Student: The target is a DUF2007 domain-containing protein from Granulicella: MADLEAEKLVMVGRYLDPSEAQMAKGMLESAGVECFLQGENANAMVPMAFRVRLEVQRKDLDEAKALLAATGGLDDE

The starting minibinder is: MEELIRRIERSKNRKKLRRLFEKFMRAYELAAISRAAGLAAWDELTRAVAELVKTVSPDEKKDILDVHAMMHRIFLKHLRELAQ

Predicted starting complex, target first:
């Protein structure tokens, strides 16, 4: 049943700056990787305290990590 | 920056990559004037990449996406330096 685990959403990056989150999302989308931002409302209400999380399906995680690693924009180490 | 230009000029896709580089430089320059204007211009670049990769071979797509990632790294560093 690979579809249960393969389609499970996993975090690929976290961003205090929502502009960086949007840039990372754009990078993944331009490569054809479906991705989702979580926590944007909390980040907007308390900036610098809540991170925006970028999530992908587990099946895309390795590709997404590779794309984002090349940008220098992966999660803050 | 010199590494990016060299990467573009040795690519078989260099004509397409030069057009993307023009959009990149516009975003880079605008960011120094206005963060919002720079980010909007960056979004135009990203959309142009998304459209371009739909029309090329998988090998060309990888080449273009690799260059886009280099641009992203440089632009992100530029934004962070401007913000101090």
């Amino acid at each position: 049943m690979a579809d249960l685990e393969a389609e499970k959403l996993v975090m690929v990056g976290r961003y205090l700056d929502p502009s960086e989150a949007q840039m990372a999302k754009g990078m993944l989308e331009s490569a054809g990787v479906e991705c989702f931002l979580q926590g944007e409302n909390a980040n907007a209400m308390v900036p610098m305290a809540f991170r925006v999380r970028l999530e992908v399906q587990r099946k895309d995680l390795d590709e997404a990590k590779a794309l984002l690693a090349a940008t220098g924009g992966l999660d803050d180490e | 920056m010199e590494e990016l230009i060299r990467r573009i000029e040795r690519s078989k896709n260099r004509k397409k990559l030069r057009r993307l580089f023009e959009k990149f430089m516009r975003a880079y320059e605008l960011a120094a004037i206005s963060r919002a204007a720079g980010l909007a211009a960056w979004d135009e670049l990203t959309r142009a990449v998304a459209e371009l990769v739909k029309t090329v071979s998988p090998d060309e797509k990888k080449d273009i996406l690799d260059v886009h990632a280099m641009m992203h790294r440089i632009f992100l560093k530029h934004l962070r330096e401007l913000a101090q």

Tutor: The structures and changes in binding we discuss are all computed, not measured.

Student: For the first trial, are A32R and A50K worth making in the binder?

Tutor: Probably, yes: a gain in binding is predicted, and both carry forward. Binder position 32 makes no lasting target contact before or after. On helix 3, K50 rests against target S30, as alanine did. Lysine might suit the nearby acidic target E29, but the contacts don't explain the gain.

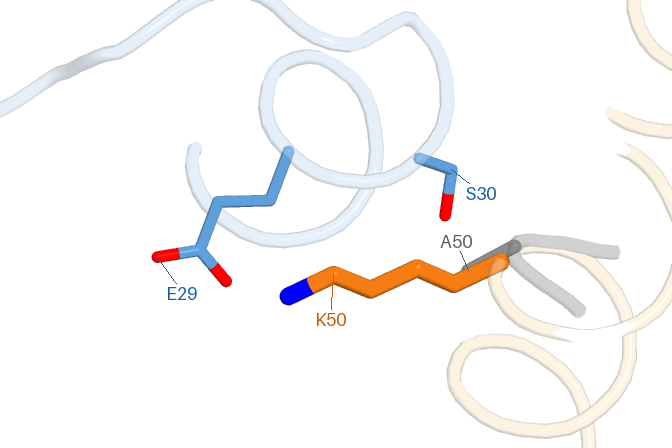
A50K beside target E29 and S30, with the old side chain gray, the new one orange and target residues blue. Only one of the repeated predictions is pictured each time, with dashes for its possible hydrogen bonds; the text goes by what most predictions agree on, which may be fewer bonds.

Student: What affinity change is expected from A69S with H72W?

Tutor: A decrease. On binder helix 4, S69 trades contact with target A70 for a hydrogen bond to the target's L67 backbone. H72 lay against target M23, M27 and T71; tryptophan meets A24, M27 and L68 instead. Binder R73 also loses its hydrogen bond to the target's A70 backbone. The bulkier ring may shift the helix, though either replacement could be responsible.

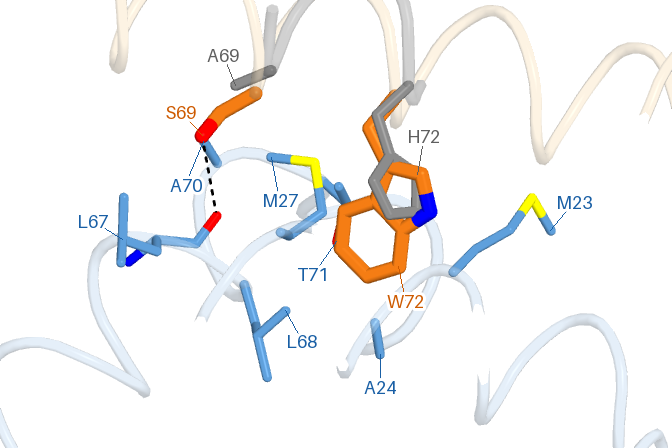
H72W and A69S among target M23, A24, M27, L67, L68, A70 and T71.

Student: If we introduce A69V, R73N and L76H, should the binder improve?

Tutor: No, expect a decline. These helix 4 positions touched target A70, T71 and E20, respectively. The variant has no reliably predicted placement, so its contacts are unknown and no single replacement can be blamed.

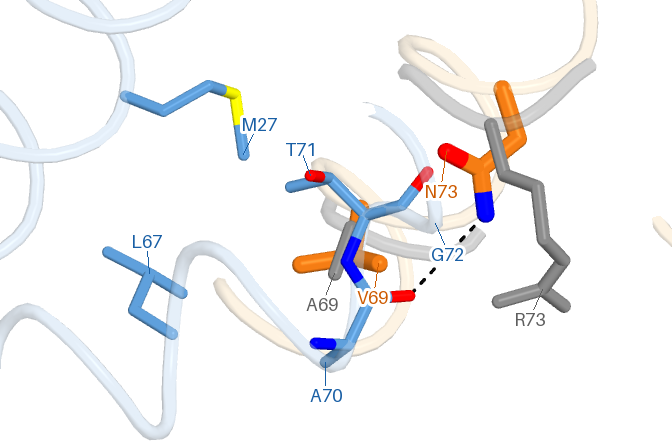
A69V and R73N near target M27, A70 and T71.

Student: Could L39Y with L76H cost the binder some grip?

Tutor: Yes, the predicted grip loosens greatly. Binder L39, on helix 3, sat against target S19 and M23, and binder L76 against E20. Aromatic rings with polar groups may fit these leucine sites poorly, but the new complex is too uncertain to tell.

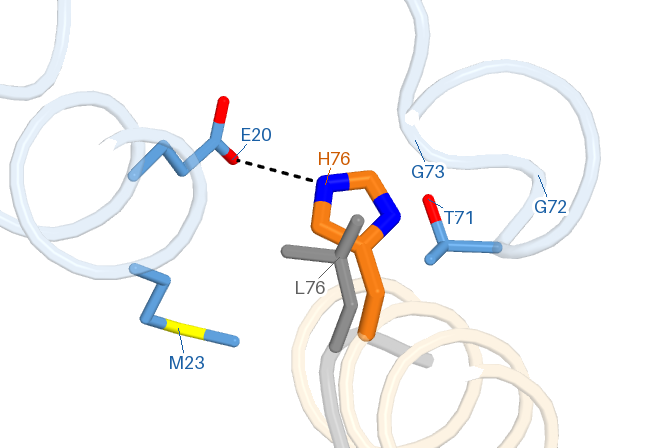
L76H near target E20, M23 and T71.

Student: Suppose we introduce L39E and R73S. What happens to binding?

Tutor: It is predicted to weaken sharply, with no dependable arrangement of the chains. Glutamate puts a charge where leucine covered the target's greasy M23, and serine is probably too short to replace arginine's bond to the target's A70 backbone. Either could hurt.

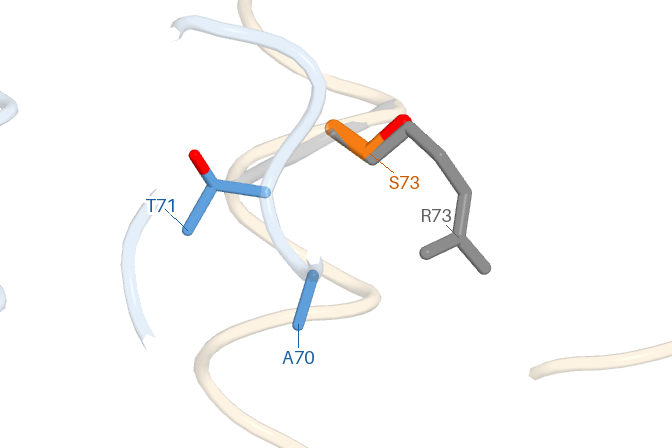
R73S, laid onto the earlier design's pose, beside target A70 and T71.

Student: Are H68N, A69R and R73W together enhancing, neutral or detrimental?

Tutor: Strongly detrimental, by prediction. The original binder residues met target M27, A70 and T71 along helix 4. Crowding by arginine and tryptophan is plausible, but no trustworthy complex emerges to show it.

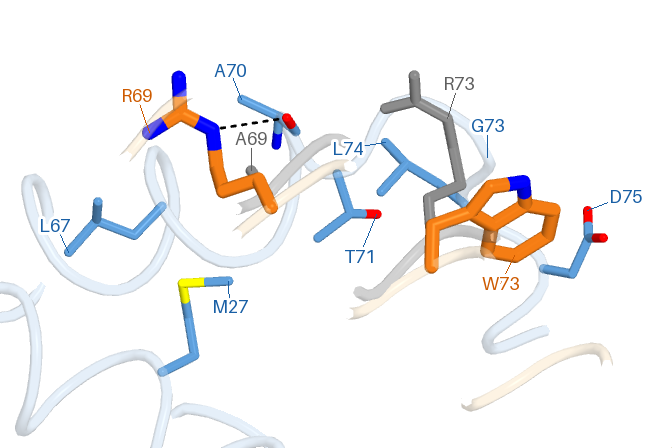
A69R and R73W near target M27, L67, A70 and T71.

Student: Is W42F worth making?

Tutor: Probably not; binding is predicted to fall. Both rings touch target M23 from binder helix 3, and binder K50 even gains contact with target E29. The smaller phenylalanine may cover the methionine less fully.

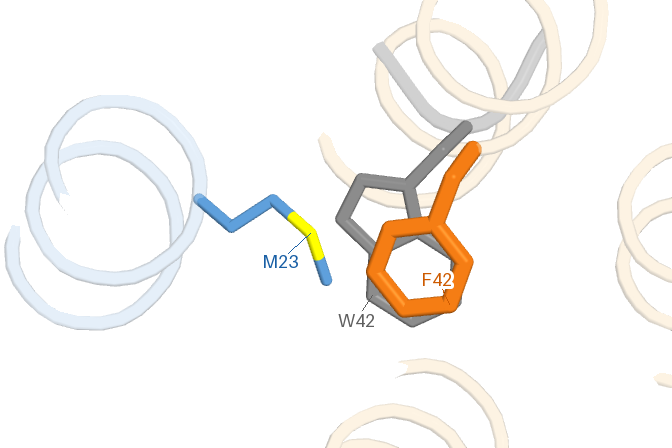
W42F beside target M23.

Student: What affinity change is expected from K61I with A69H?

Tutor: A large decrease. On binder helix 4, K61 only grazed target A31, while A69 sat against target A70. Histidine may fit badly there, but the variant's position on the target is unresolved and the replacements can't be separated.

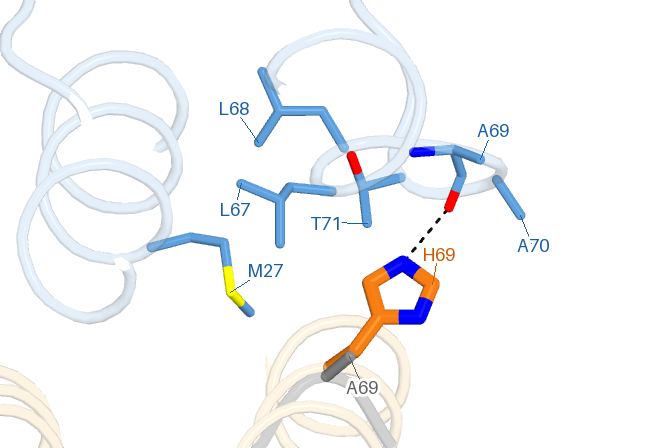
A69H near target M27, L67, A70 and T71.

Student: Should we expect H78K to improve the binder?

Tutor: No, expect no meaningful change. Position 78 is on binder helix 4, but neither side chain keeps contact with the target. H78 stays.

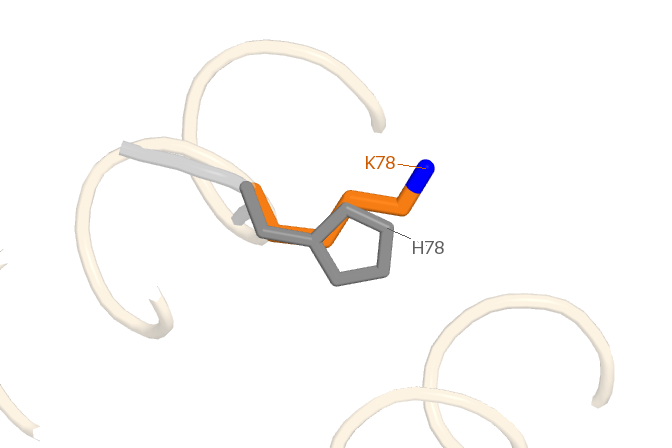
H78K, with no target residue close enough to draw.

Student: Could K61R cost some grip?

Tutor: No, the modelled grip stays about the same. Arginine hydrogen-bonds to the backbone of target A31, which lysine only brushed. A bond at the interface's edge may be worth little, since water competes for it. K61 stays for now.

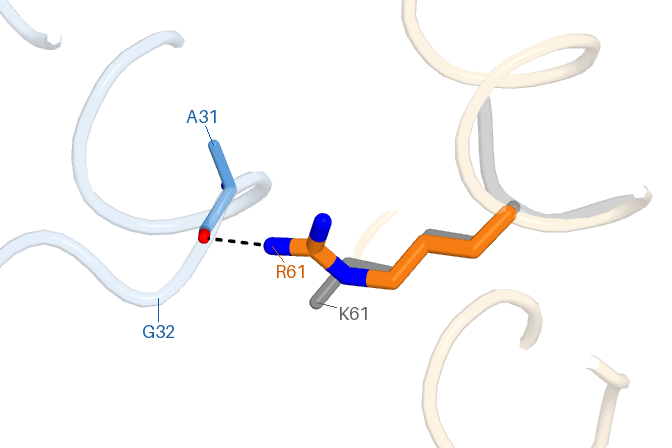
K61R beside target A31 and G32.

Student: Suppose we introduce A69V alone. What happens?

Tutor: Predicted binding improves greatly, giving a new best design so far. Alanine touched only target A70; valine also reaches M27 and T71. Its compact, branched side chain probably fills a nonpolar gap. The earlier decline with A69V therefore points to R73N, L76H or the combination.

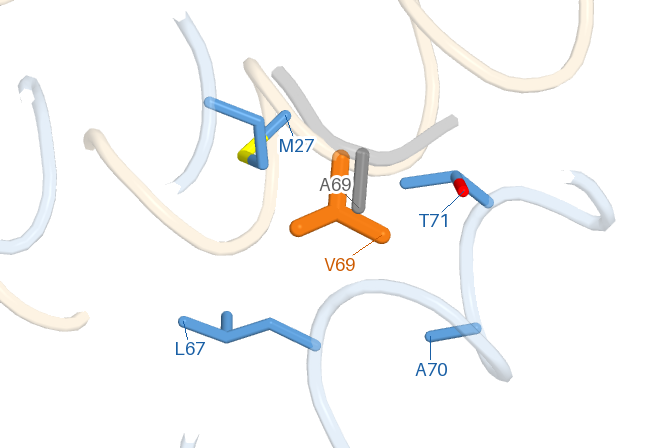
A69V among target M27, L67, A70 and T71.

Student: How would you classify R10S, V53R and K61R together?

Tutor: Enhancing, in the prediction, and all three carry forward. On binder helix 3, V53 skimmed target S30; R53 hydrogen-bonds to that residue's backbone and lies against target A31. Binder L65 shifts from target S30 to L67. Binder position 10, on helix 1, stays clear of the target, and R61 makes no lasting contact here. R53 is a plausible contributor, but its effect isn't isolated.

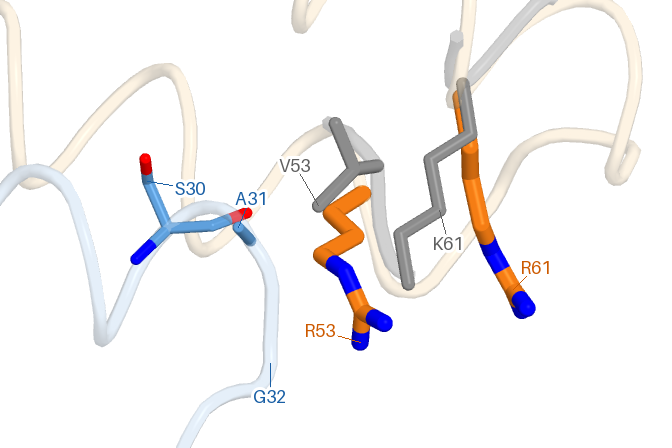
V53R and K61R near target S30, A31 and G32.

Student: Is R53T with R80Y worth it?

Tutor: Probably not; a steep fall in binding is predicted. T53 keeps the bond to target S30 but loses A31. On binder helix 4, R80 formed a salt bridge with target E20 and a hydrogen bond to the target's G72 backbone; uncharged tyrosine makes neither. Binder K50 also loses a salt bridge it had formed with target E29. The lost charge pairs may explain much of the fall.

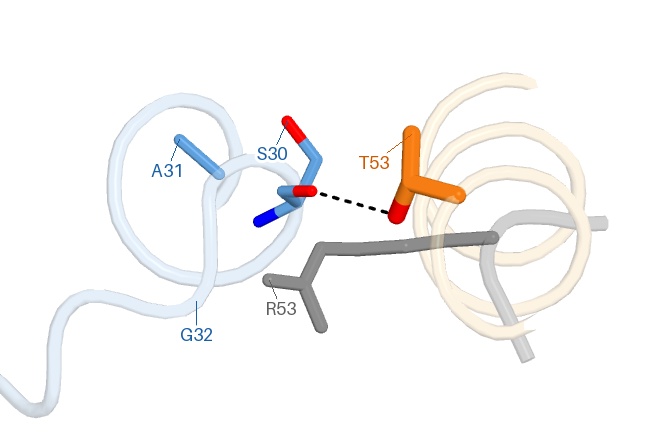
R53T beside target S30, A31 and G32.

Student: What affinity change is expected from T46D with R53S?

Tutor: A decrease. On binder helix 3, D46 keeps threonine's contact with target G26 and adds a backbone hydrogen bond with target S30. But S53 hardly reaches S30, and binder K50 again parts from target E29. Both variants that shorten R53 lose that bridge, although each includes another replacement.

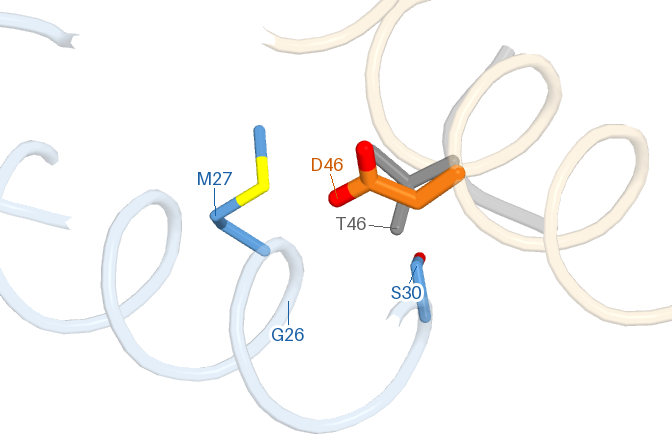
T46D near target G26, M27 and S30.

Student: If we introduce L76M, should the binder improve?

Tutor: No, expect a large decline. Methionine keeps leucine's contact with target E20 and adds M23, yet binder R80 loses its bonds to target E20 and G72. Leucine's shape may help keep that arginine in position, so an added contact can cost a more valuable one nearby.

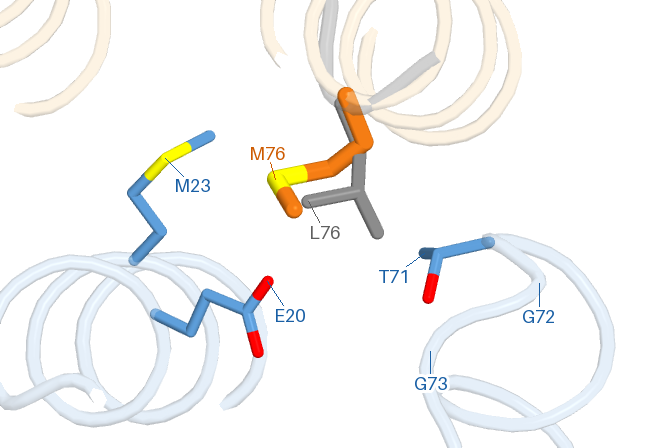
L76M among target E20, M23, T71 and G72.

Student: Could T46R, H72D and R73K cost some grip?

Tutor: Yes, the predicted grip is far looser. Binder R46 gains a salt bridge with target E29, but binder K50 loses its own. D72 gives up target M23 and puts a charge beside nonpolar M27. K73 still touches target T71 but lacks arginine's bond to the A70 backbone. Any of these could contribute.

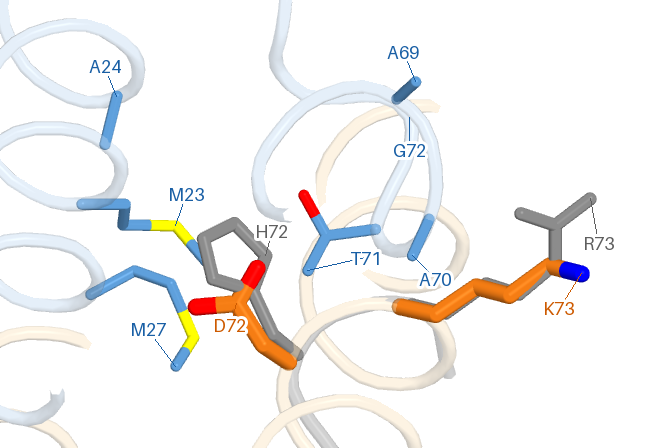
H72D and R73K near target M23, M27, A70 and T71.

Student: Which design is best overall?

Tutor: The one carrying R10S, A32R, A50K, V53R, K61R and A69V. It is predicted to bind far better than the start, with a confidently modelled interface: MEELIRRIESSKNRKKLRRLFEKFMRAYELARISRAAGLAAWDELTRAVKELRKTVSPDERKDILDVHVMMHRIFLKHLRELAQ

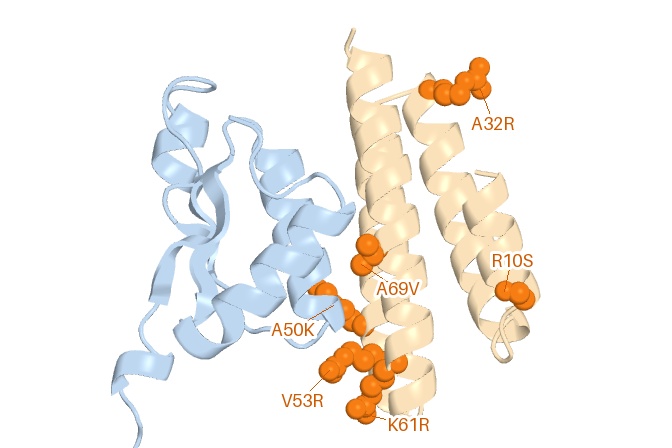
The final complex, with the target pale blue, the binder pale orange and side chains that differ from the start as orange spheres.

Student: What does this target want from a binder?

Tutor: The predictions favor close coverage of target M23, M27, A70 and T71 from binder helices 3 and 4. The clearest preferences are small, branched valine at binder position 69, a broad tryptophan ring at 42 and leucine at 76. Binder L39, H68, H72 and F75 complete this surface, though none was tested alone.

Around it, the predictions favor long, positive side chains. Binder R35, K50 and R80 pair with target D17, E29 and E20, while binder R53, R73 and R80 bond to the target backbone at S30, A70 and G72. Binder positions 61 and 78 tolerate the replacements tried singly.

Designs fare worse with bulky residues at 69, tryptophan or aspartate at 72, or replacements of L39, R53, R73 or R80, though all those came in combinations. Above all, the predictions argue against gaining a contact at the expense of the existing salt bridges and backbone bonds.